# Shaping a minibinder against EthD

The target is ethyl tert-butyl ether degradation protein EthD, from Actinomycetes.

Target sequence: MYRLTVLYPPPADPDHFREYYVNTHLPLAAKLPGLRAMRYSLDVRAAGGGDSPYFAIFEGDFDSQDAMIAALSSDEGKAVNADVANYATGGAQVIHYAPVAGT

Starting binder sequence: MIVKVRSDATKDDMIRIVEDLLDAGETDFTLEIGRGQLSEDELYEFNAYLYKNHGVYMFPSYIGNYTYLEALPDEELYRAKR

Computed backbone of the complex, before any changes:
């Protein structure tokens, strides 16, 4: 299993981000080929009570890194990436990794 | 490795930079370019070319005033083109 995580710093217009992300962007992300599961939060908090450096977080799961690359390189992946500028004025920080089960 | 790209570099300049790195055997690199230095259409064309010809996807991340394009070789396709 391979995970794509996107961290969104605070946007200029948080109300627009919340509405657009849920109603427009997430439906596009759901079409990514090979995407097994996705999760998000629009309520990201820092420990210790200070302001979080991130407004929102996305997680998407793929079978492998190659499956993630194929999804990103698809027409659906193009649509997802092109749409980010419509809501993410604070940027979008991308990380990816193979999670290891905790025991 | 982060490769800082000049603010006046074109899409074709960036393709050349990536191809030079790949020819040197490097696949663990990221281009740092100005945010908006490639239009959405240019970024699409850049990736379409590199993926078709080299099996490499340049994955964008938008941080501050920069776009970071991380090289991600599709293992099967990249090897087939080398």
């Amino acid at each position: 299993m391979y995970r794509l995580t996107v961290l969104y710093p605070p946007p200029a217009d948080p109300d627009h981000f919340r509405e657009y992300y849920v109603n427009t962007h997430l439906p596009l992300a759901a079409k990514l080929p090979g995407l097994r599961a996705m999760r998000y939060s629009l309520d990201v908090r820092a420990a210790g009570g200070g302001d979080s450096p991130y407004f929102a977080i996305f997680e998407g799961d793929f079978d492998s890194q190659d499956a993630m690359i194929a999804a990103l390189s698809s027409d659906e992946g193009k649509a997802v990436n092109a749409d980010v500028a419509n809501y993410a004025t604070g940027g979008a920080q991308v990380i990816h990794y193979a999670p290891v089960a905790g025991t | 490795m982060i490769v800082k790209v000049r603010s006046d570099a074109t899409k074709d300049d960036m393709i050349r930079i990536v191809e030079d790195l790949l020819d040197a055997g490097e696949t663990d690199f990221t281009l740092e370019i100005g945010r908006g230095q490639l239009s959405e259409d240019e970024l699409y064309e850049f990736n379409a070319y590199l993926y078709k010809n080299h099996g490499v996807y340049m994955f964008p991340s938008y941080i501050g005033n920069y776009t970071y394009l991380e090289a991600l070789p599709d293992e099967e396709l990249y090897r087939a083109k080398r």

Every structure and binding outcome here is a computed prediction rather than a measurement.

## The binder's loop at 35 and second helix

Does binding survive the binder substitutions Arg35 to Tyr and Tyr44 to Asp intact?

Prediction: No, it weakens. In the starting design, Arg35 hydrogen-bonds to the target backbone at Ala88 and Thr89, while Tyr44 rests against target Lys78. The variant cannot be placed reliably, and neither substitution can be blamed alone. The start remains the parent, the design on which the next step builds.

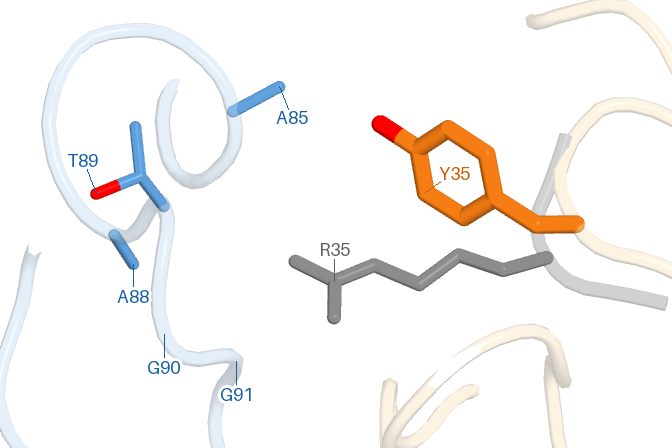
Binder Arg35 to Tyr near target Ala88 and Thr89, with the old side chain gray, the new one orange and target residues blue. Here and below, any dashes link polar atoms that lie close in one sampled model; only those that persist from model to model count as bonds in the text.

After Arg35 to Tyr and Tyr51 to Phe, does the binder attach better?

Prediction: No, it attaches less well, and the parent stays. Phe removes the hydroxyl from Tyr51, a neighbor of target Ser73, but the new contacts are uncertain. Both steps so far remove Arg35, suggesting that its hydrogen bonds matter, though neither isolates it.

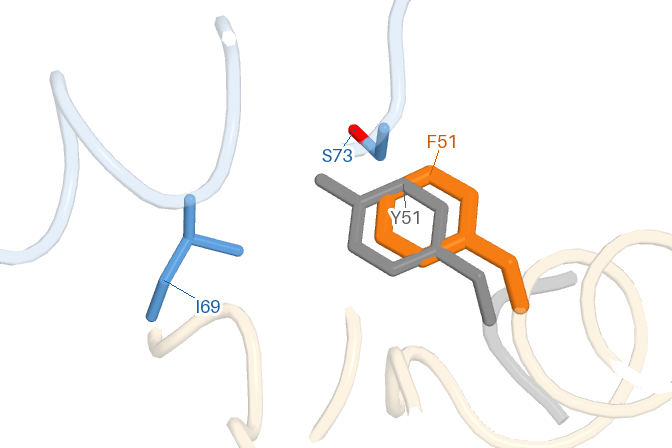
Binder Tyr51 to Phe beside target Ile69 and Ser73.

## The binder's fourth strand and second helix

What is the binding outcome of Glu70 to Ser in the binder?

Prediction: Impaired binding, so Glu70 stays. From the fourth strand, it hydrogen-bonds to target His96. Serine is probably too short to do the same, although the variant has no dependable modeled position to confirm this.

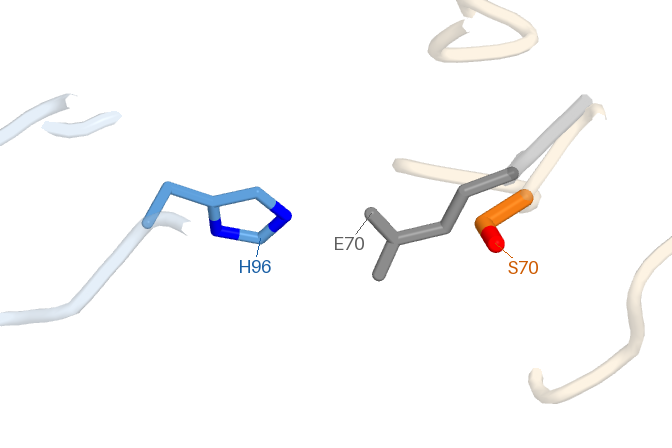
Binder Glu70 to Ser beside target His96.

Does changing binder Glu40 to Pro leave the target bound more firmly?

Prediction: Yes, more firmly, and Pro40 enters the parent. Both residues lie against target Ala82, so the contacts do not explain the gain. Proline may help by stiffening this part of the second helix or by offering alanine a nonpolar neighbor.

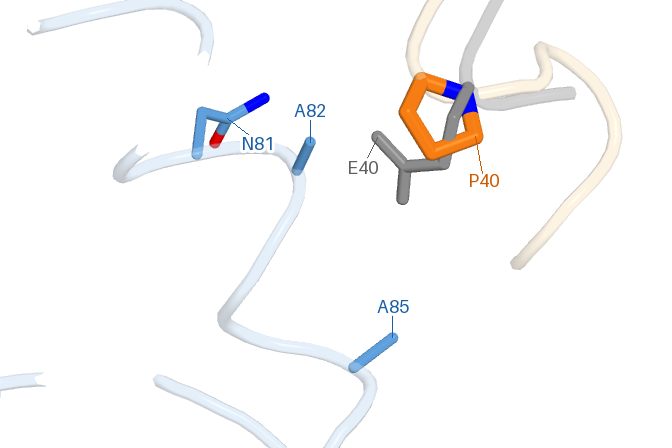
Binder Glu40 to Pro near target Asn81, Ala82 and Ala85.

Does binding hold up under the binder substitutions Pro40 to Lys and Pro73 to Trp?

Prediction: No, it weakens, and both prolines stay. Pro40 meets target Ala82, while Pro73, in the fourth strand, only grazes target Asp66 and Ile69. Larger, more flexible residues could disturb either site, but the variant's placement is too uncertain to tell.

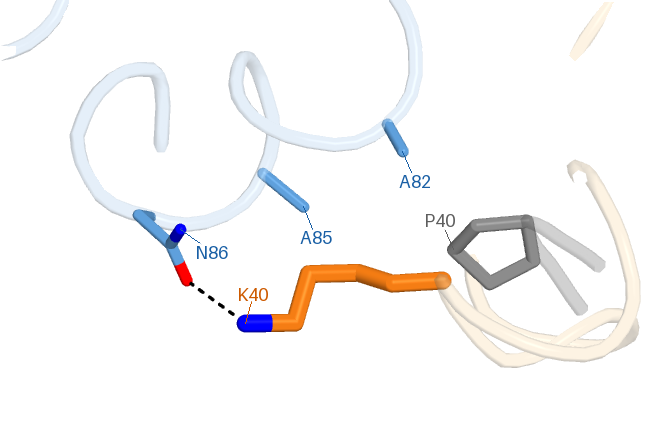
Binder Pro40 to Lys near target Ala82, Ala85 and Asn86.

## The binder's third and fourth strands

With Ile63 to Asn and Leu72 to Ile, does the binder attach better than its parent?

Prediction: No, it attaches less well, and the pair is dropped. Asn63 keeps the contact with target Gln93 and adds a hydrogen bond to it. Binder Ile72 still meets target Ile69 and His96 and also reaches Gln65. Elsewhere, binder Tyr51 loses target Ser73, which may offset these additions.

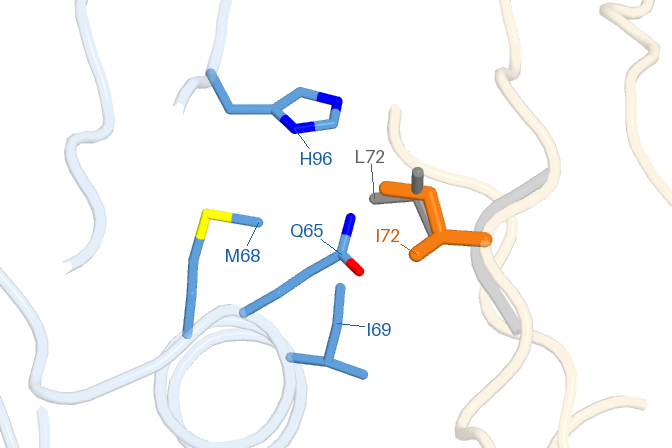
Binder Leu72 to Ile among target Gln65, Met68, Ile69 and His96.

How does binding respond to Phe59 to Trp and Leu72 to Glu in the binder?

Prediction: Greatly impaired binding, so the parent stands. Phe59 nestles among target Leu4, Leu72, Val94 and His96, and the binder's own Leu72 touches target Ile69 and His96. No reliable complex emerges for the variant. This largely nonpolar patch may reject the extra bulk, the charge or both.

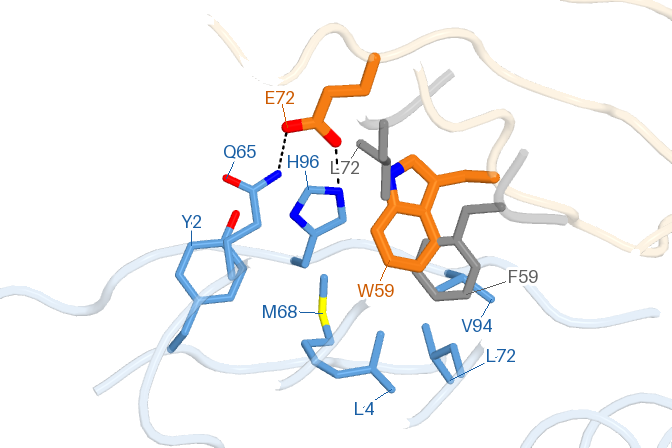
Binder Phe59 to Trp and Leu72 to Glu near target Leu4, Leu72, Val94 and His96.

## Along the target's helices

Is the target held more firmly after binder Tyr51 to Ser?

Prediction: No, less firmly, and Tyr51 is retained. Tyrosine extends from the second helix to target Ser73, whereas serine makes no lasting contact. This position seems to need a side chain long enough to bridge the gap.

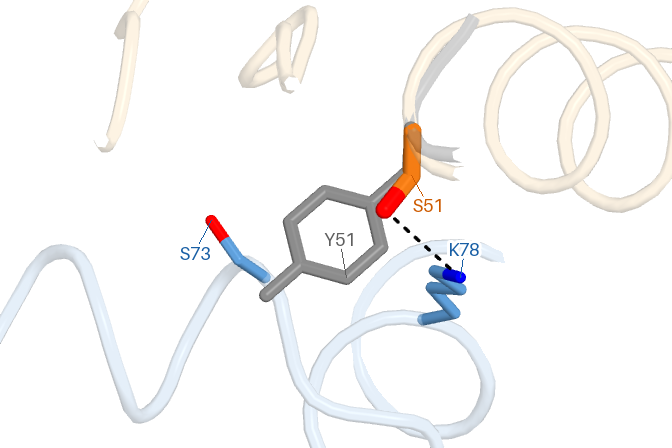
Binder Tyr51 to Ser near target Ser73 and Lys78, with the old binder laid onto the new pose.

Does binding come through the binder substitution Tyr57 to Leu intact?

Prediction: Yes, and it improves, making this the parent. On the third strand, Leu57 keeps target Leu72 but gives up Ser73. Binder Phe59 and Pro60 now reach target Asn81, while binder Phe59 and Leu72 leave target His96, and binder Ser61 loses its hydrogen bond to the target's Ala92 backbone. This mixed exchange offers no clear cause.

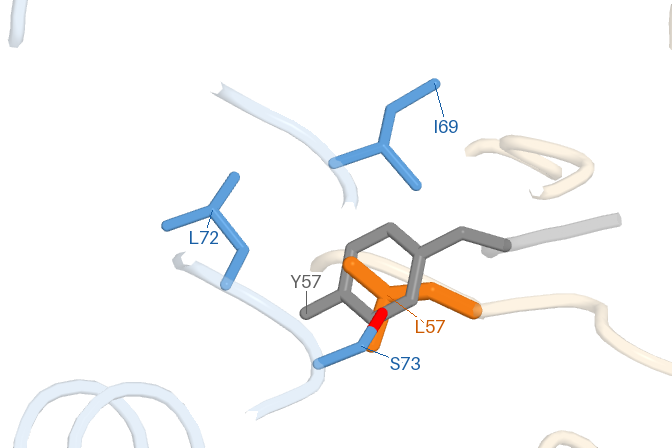
Binder Tyr57 to Leu beside target Ile69, Leu72 and Ser73.

Does the binder attach better after Tyr44 to Asn?

Prediction: Yes, it attaches better, and Asn44 is carried forward. It preserves the contact with target Lys78 and adds a hydrogen bond to that residue's backbone, a plausible benefit of a short amide. Binder Leu57 also gains target Ile69, and the backbone of binder Glu75 bonds to target Asp66, although binder Asp74 now sits near that same negative charge.

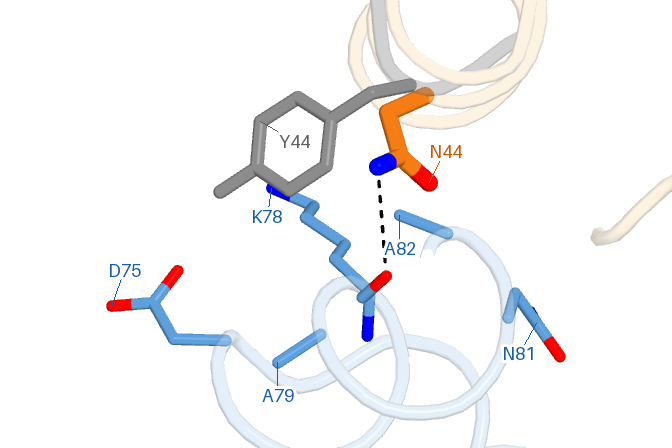
Binder Tyr44 to Asn near target Lys78, Asn81 and Ala82.

## Where binder and target strands meet

What does the binder substitution Tyr62 to Ser do to binding?

Prediction: Impaired binding, so Tyr62 stays. Serine keeps the backbone pairing with target Ala92 and the contact with Gly91, but loses Val84. Elsewhere, binder Ser61 settles against target Val94, and binder Glu70 no longer lies against target His96. The ring probably supplies nonpolar contact that backbone pairing cannot replace.

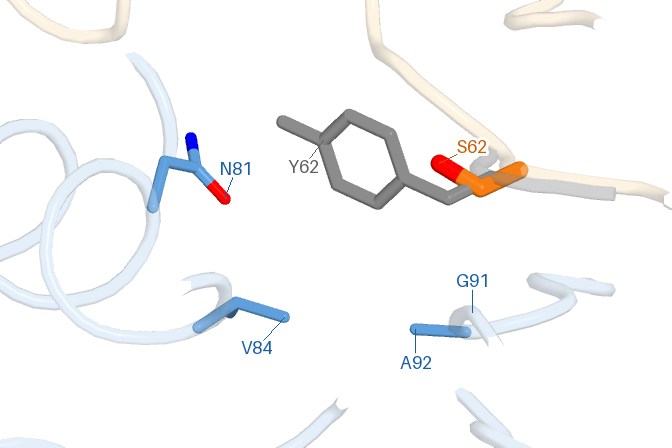
Binder Tyr62 to Ser among target Asn81, Val84, Gly91 and Ala92.

Does Glu70 to Val give the binder a firmer hold?

Prediction: No, a far weaker one, and the parent is unchanged. Glu70 both touches and hydrogen-bonds to target His96, while valine finds no stable partner. With serine also ranking lower, the position appears to need both reach and a hydrogen-bond acceptor.

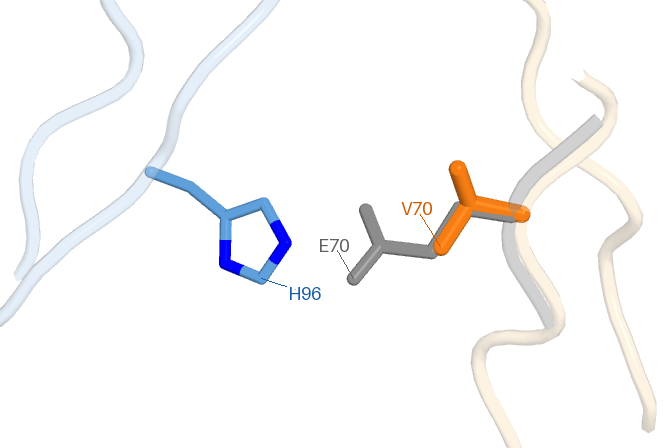
Binder Glu70 to Val beside target His96.

Does binding withstand Leu72 to Tyr in the binder?

Prediction: No, it weakens sharply, so leucine remains. In the parent it sits against target Ile69, but the variant has no trustworthy placement. A long ring with a polar tip may fit this spot poorly.

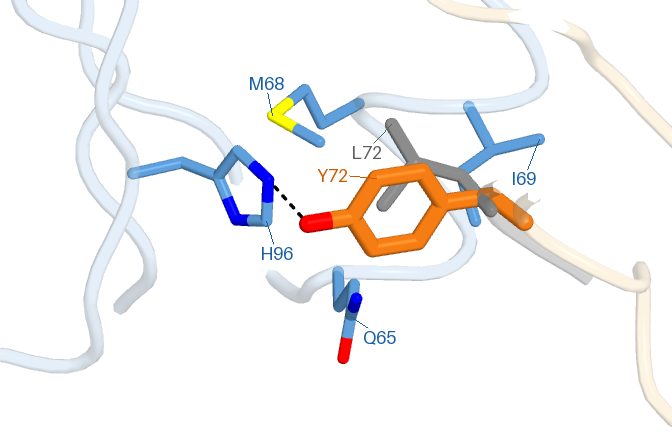
Binder Leu72 to Tyr among target Gln65, Met68, Ile69 and His96.

After Pro60 to Met, does the binder attach better than before?

Prediction: No, it attaches far less well, and Pro60 is kept. Proline only brushes target Val94, whereas methionine lies against target Asn81. Binder Phe59 and Ser61 gain contacts too, though binder Glu70 fits less closely to target His96. The contacts hardly explain so large a loss; proline may hold the third strand in a useful shape.

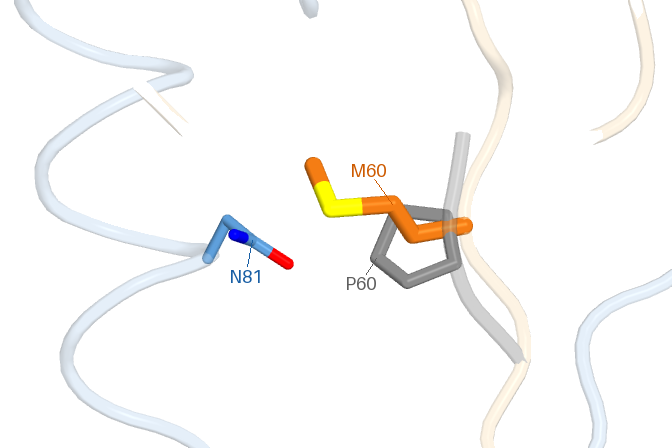
Binder Pro60 to Met beside target Asn81.

## Around target Asp66 and Ile69

How does binding fare with the binder substitutions Lys52 to Glu and Asp74 to His?

Prediction: Improved binding, and both join the parent. Position 52 has no consistent target contact before or after. In the loop, His74 replaces a negative charge near target Asp66 and lies against Asp66, Ile69 and Ala70. Relieved repulsion and a closer fit are plausible causes, but binder Glu76 now approaches Asp66, and neither substitution is tested alone.

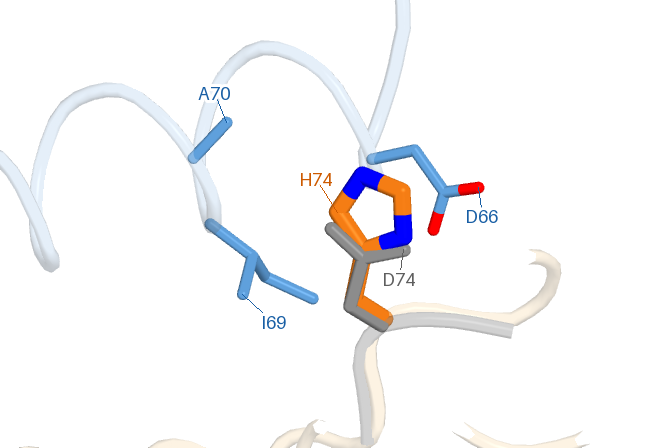
Binder Asp74 to His near target Asp66, Ile69 and Ala70.

Do Leu57 to Tyr and Phe59 to Leu in the binder leave the target bound more firmly?

Prediction: Yes, more firmly, and both are carried forward. Tyr57 keeps target Ile69 and Leu72 and regains Ser73, while Leu59 keeps target Val94 but releases Leu72. Binder Tyr51 gains target Ile69, and binder His74 trades target Ala70 for a hydrogen bond to the Asp66 backbone. Leucine ranked higher at 57 alongside Phe59, so these neighbors may work best with only one ring between them.

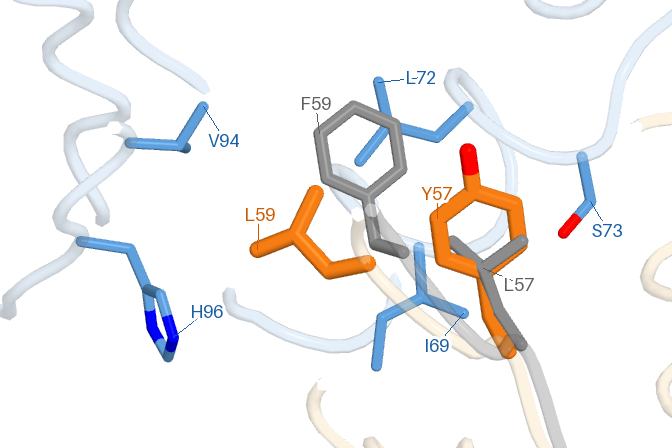
Binder Leu57 to Tyr and Phe59 to Leu near target Ile69, Leu72, Ser73 and Val94.

Does binding survive His74 to Ile in the binder intact?

Prediction: No, it weakens, and His74 stays. Isoleucine still touches target Ile69 but loses both the contact and the hydrogen bond with Asp66. Binder Glu76 also loses its backbone bond to Asp66, along with the closeness of their like charges, while binder Leu59 gains target His96. Histidine's polar ring seems to offer more than nonpolar bulk does.

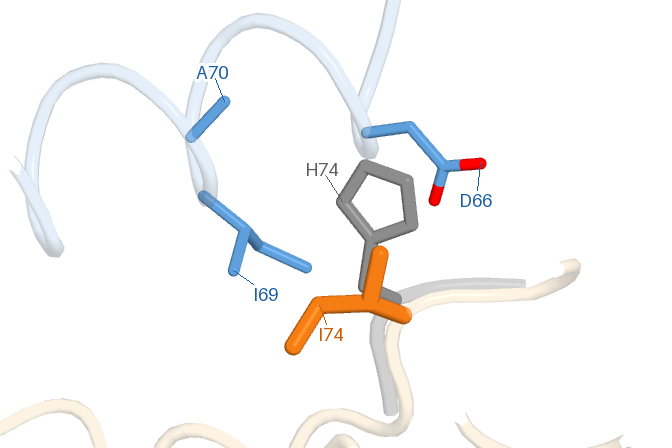
Binder His74 to Ile near target Asp66, Ile69 and Ala70.

## The whole interface

The best design carries Glu40 to Pro, Tyr44 to Asn, Lys52 to Glu, Phe59 to Leu and Asp74 to His, and is predicted to bind far better than the start.

Its sequence: MIVKVRSDATKDDMIRIVEDLLDAGETDFTLEIGRGQLSPDELNEFNAYLYENHGVYMLPSYIGNYTYLEALPHEELYRAKR

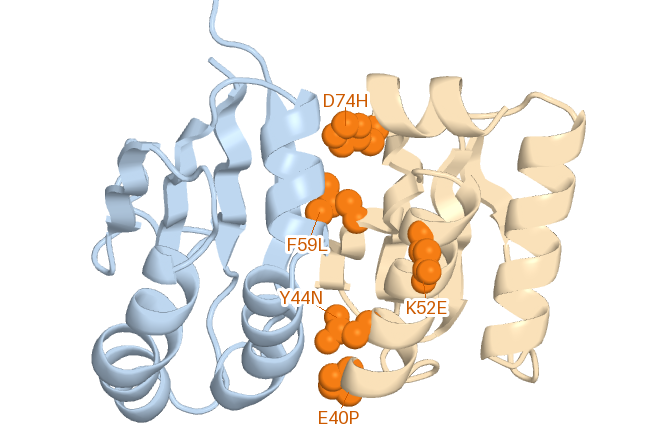
The final complex, with the target pale blue, the binder pale orange and side chains that differ from the start as orange spheres.

Along the target's strands, the predictions favor backbone pairing supported by well-fitted side chains. Binder Tyr62 pairs with target Ala92 and covers Val84, binder Leu59 and Ser61 meet target Val94, and binder Ile63 meets target Gln93. A long acceptor such as binder Glu70 suits target His96, and binder Arg35 probably helps by bonding to the target's Thr89 backbone.

Along the target's helices, they favor proline at binder position 40 against Ala82, a short amide at 44 for the Lys78 backbone, tyrosine at 51 for Ser73, leucine at 72 for Ile69, and histidine at 74 for Asp66. Binder positions 57 and 59 are best chosen together, with tyrosine and leucine the preferred pair.

The predictions argue against shortening binder residues 51, 62 or 70, putting tyrosine at 72, and probably placing an acid at 74. They also discourage trading binder Pro60 for extra contact, since a residue can matter greatly while scarcely reaching the target.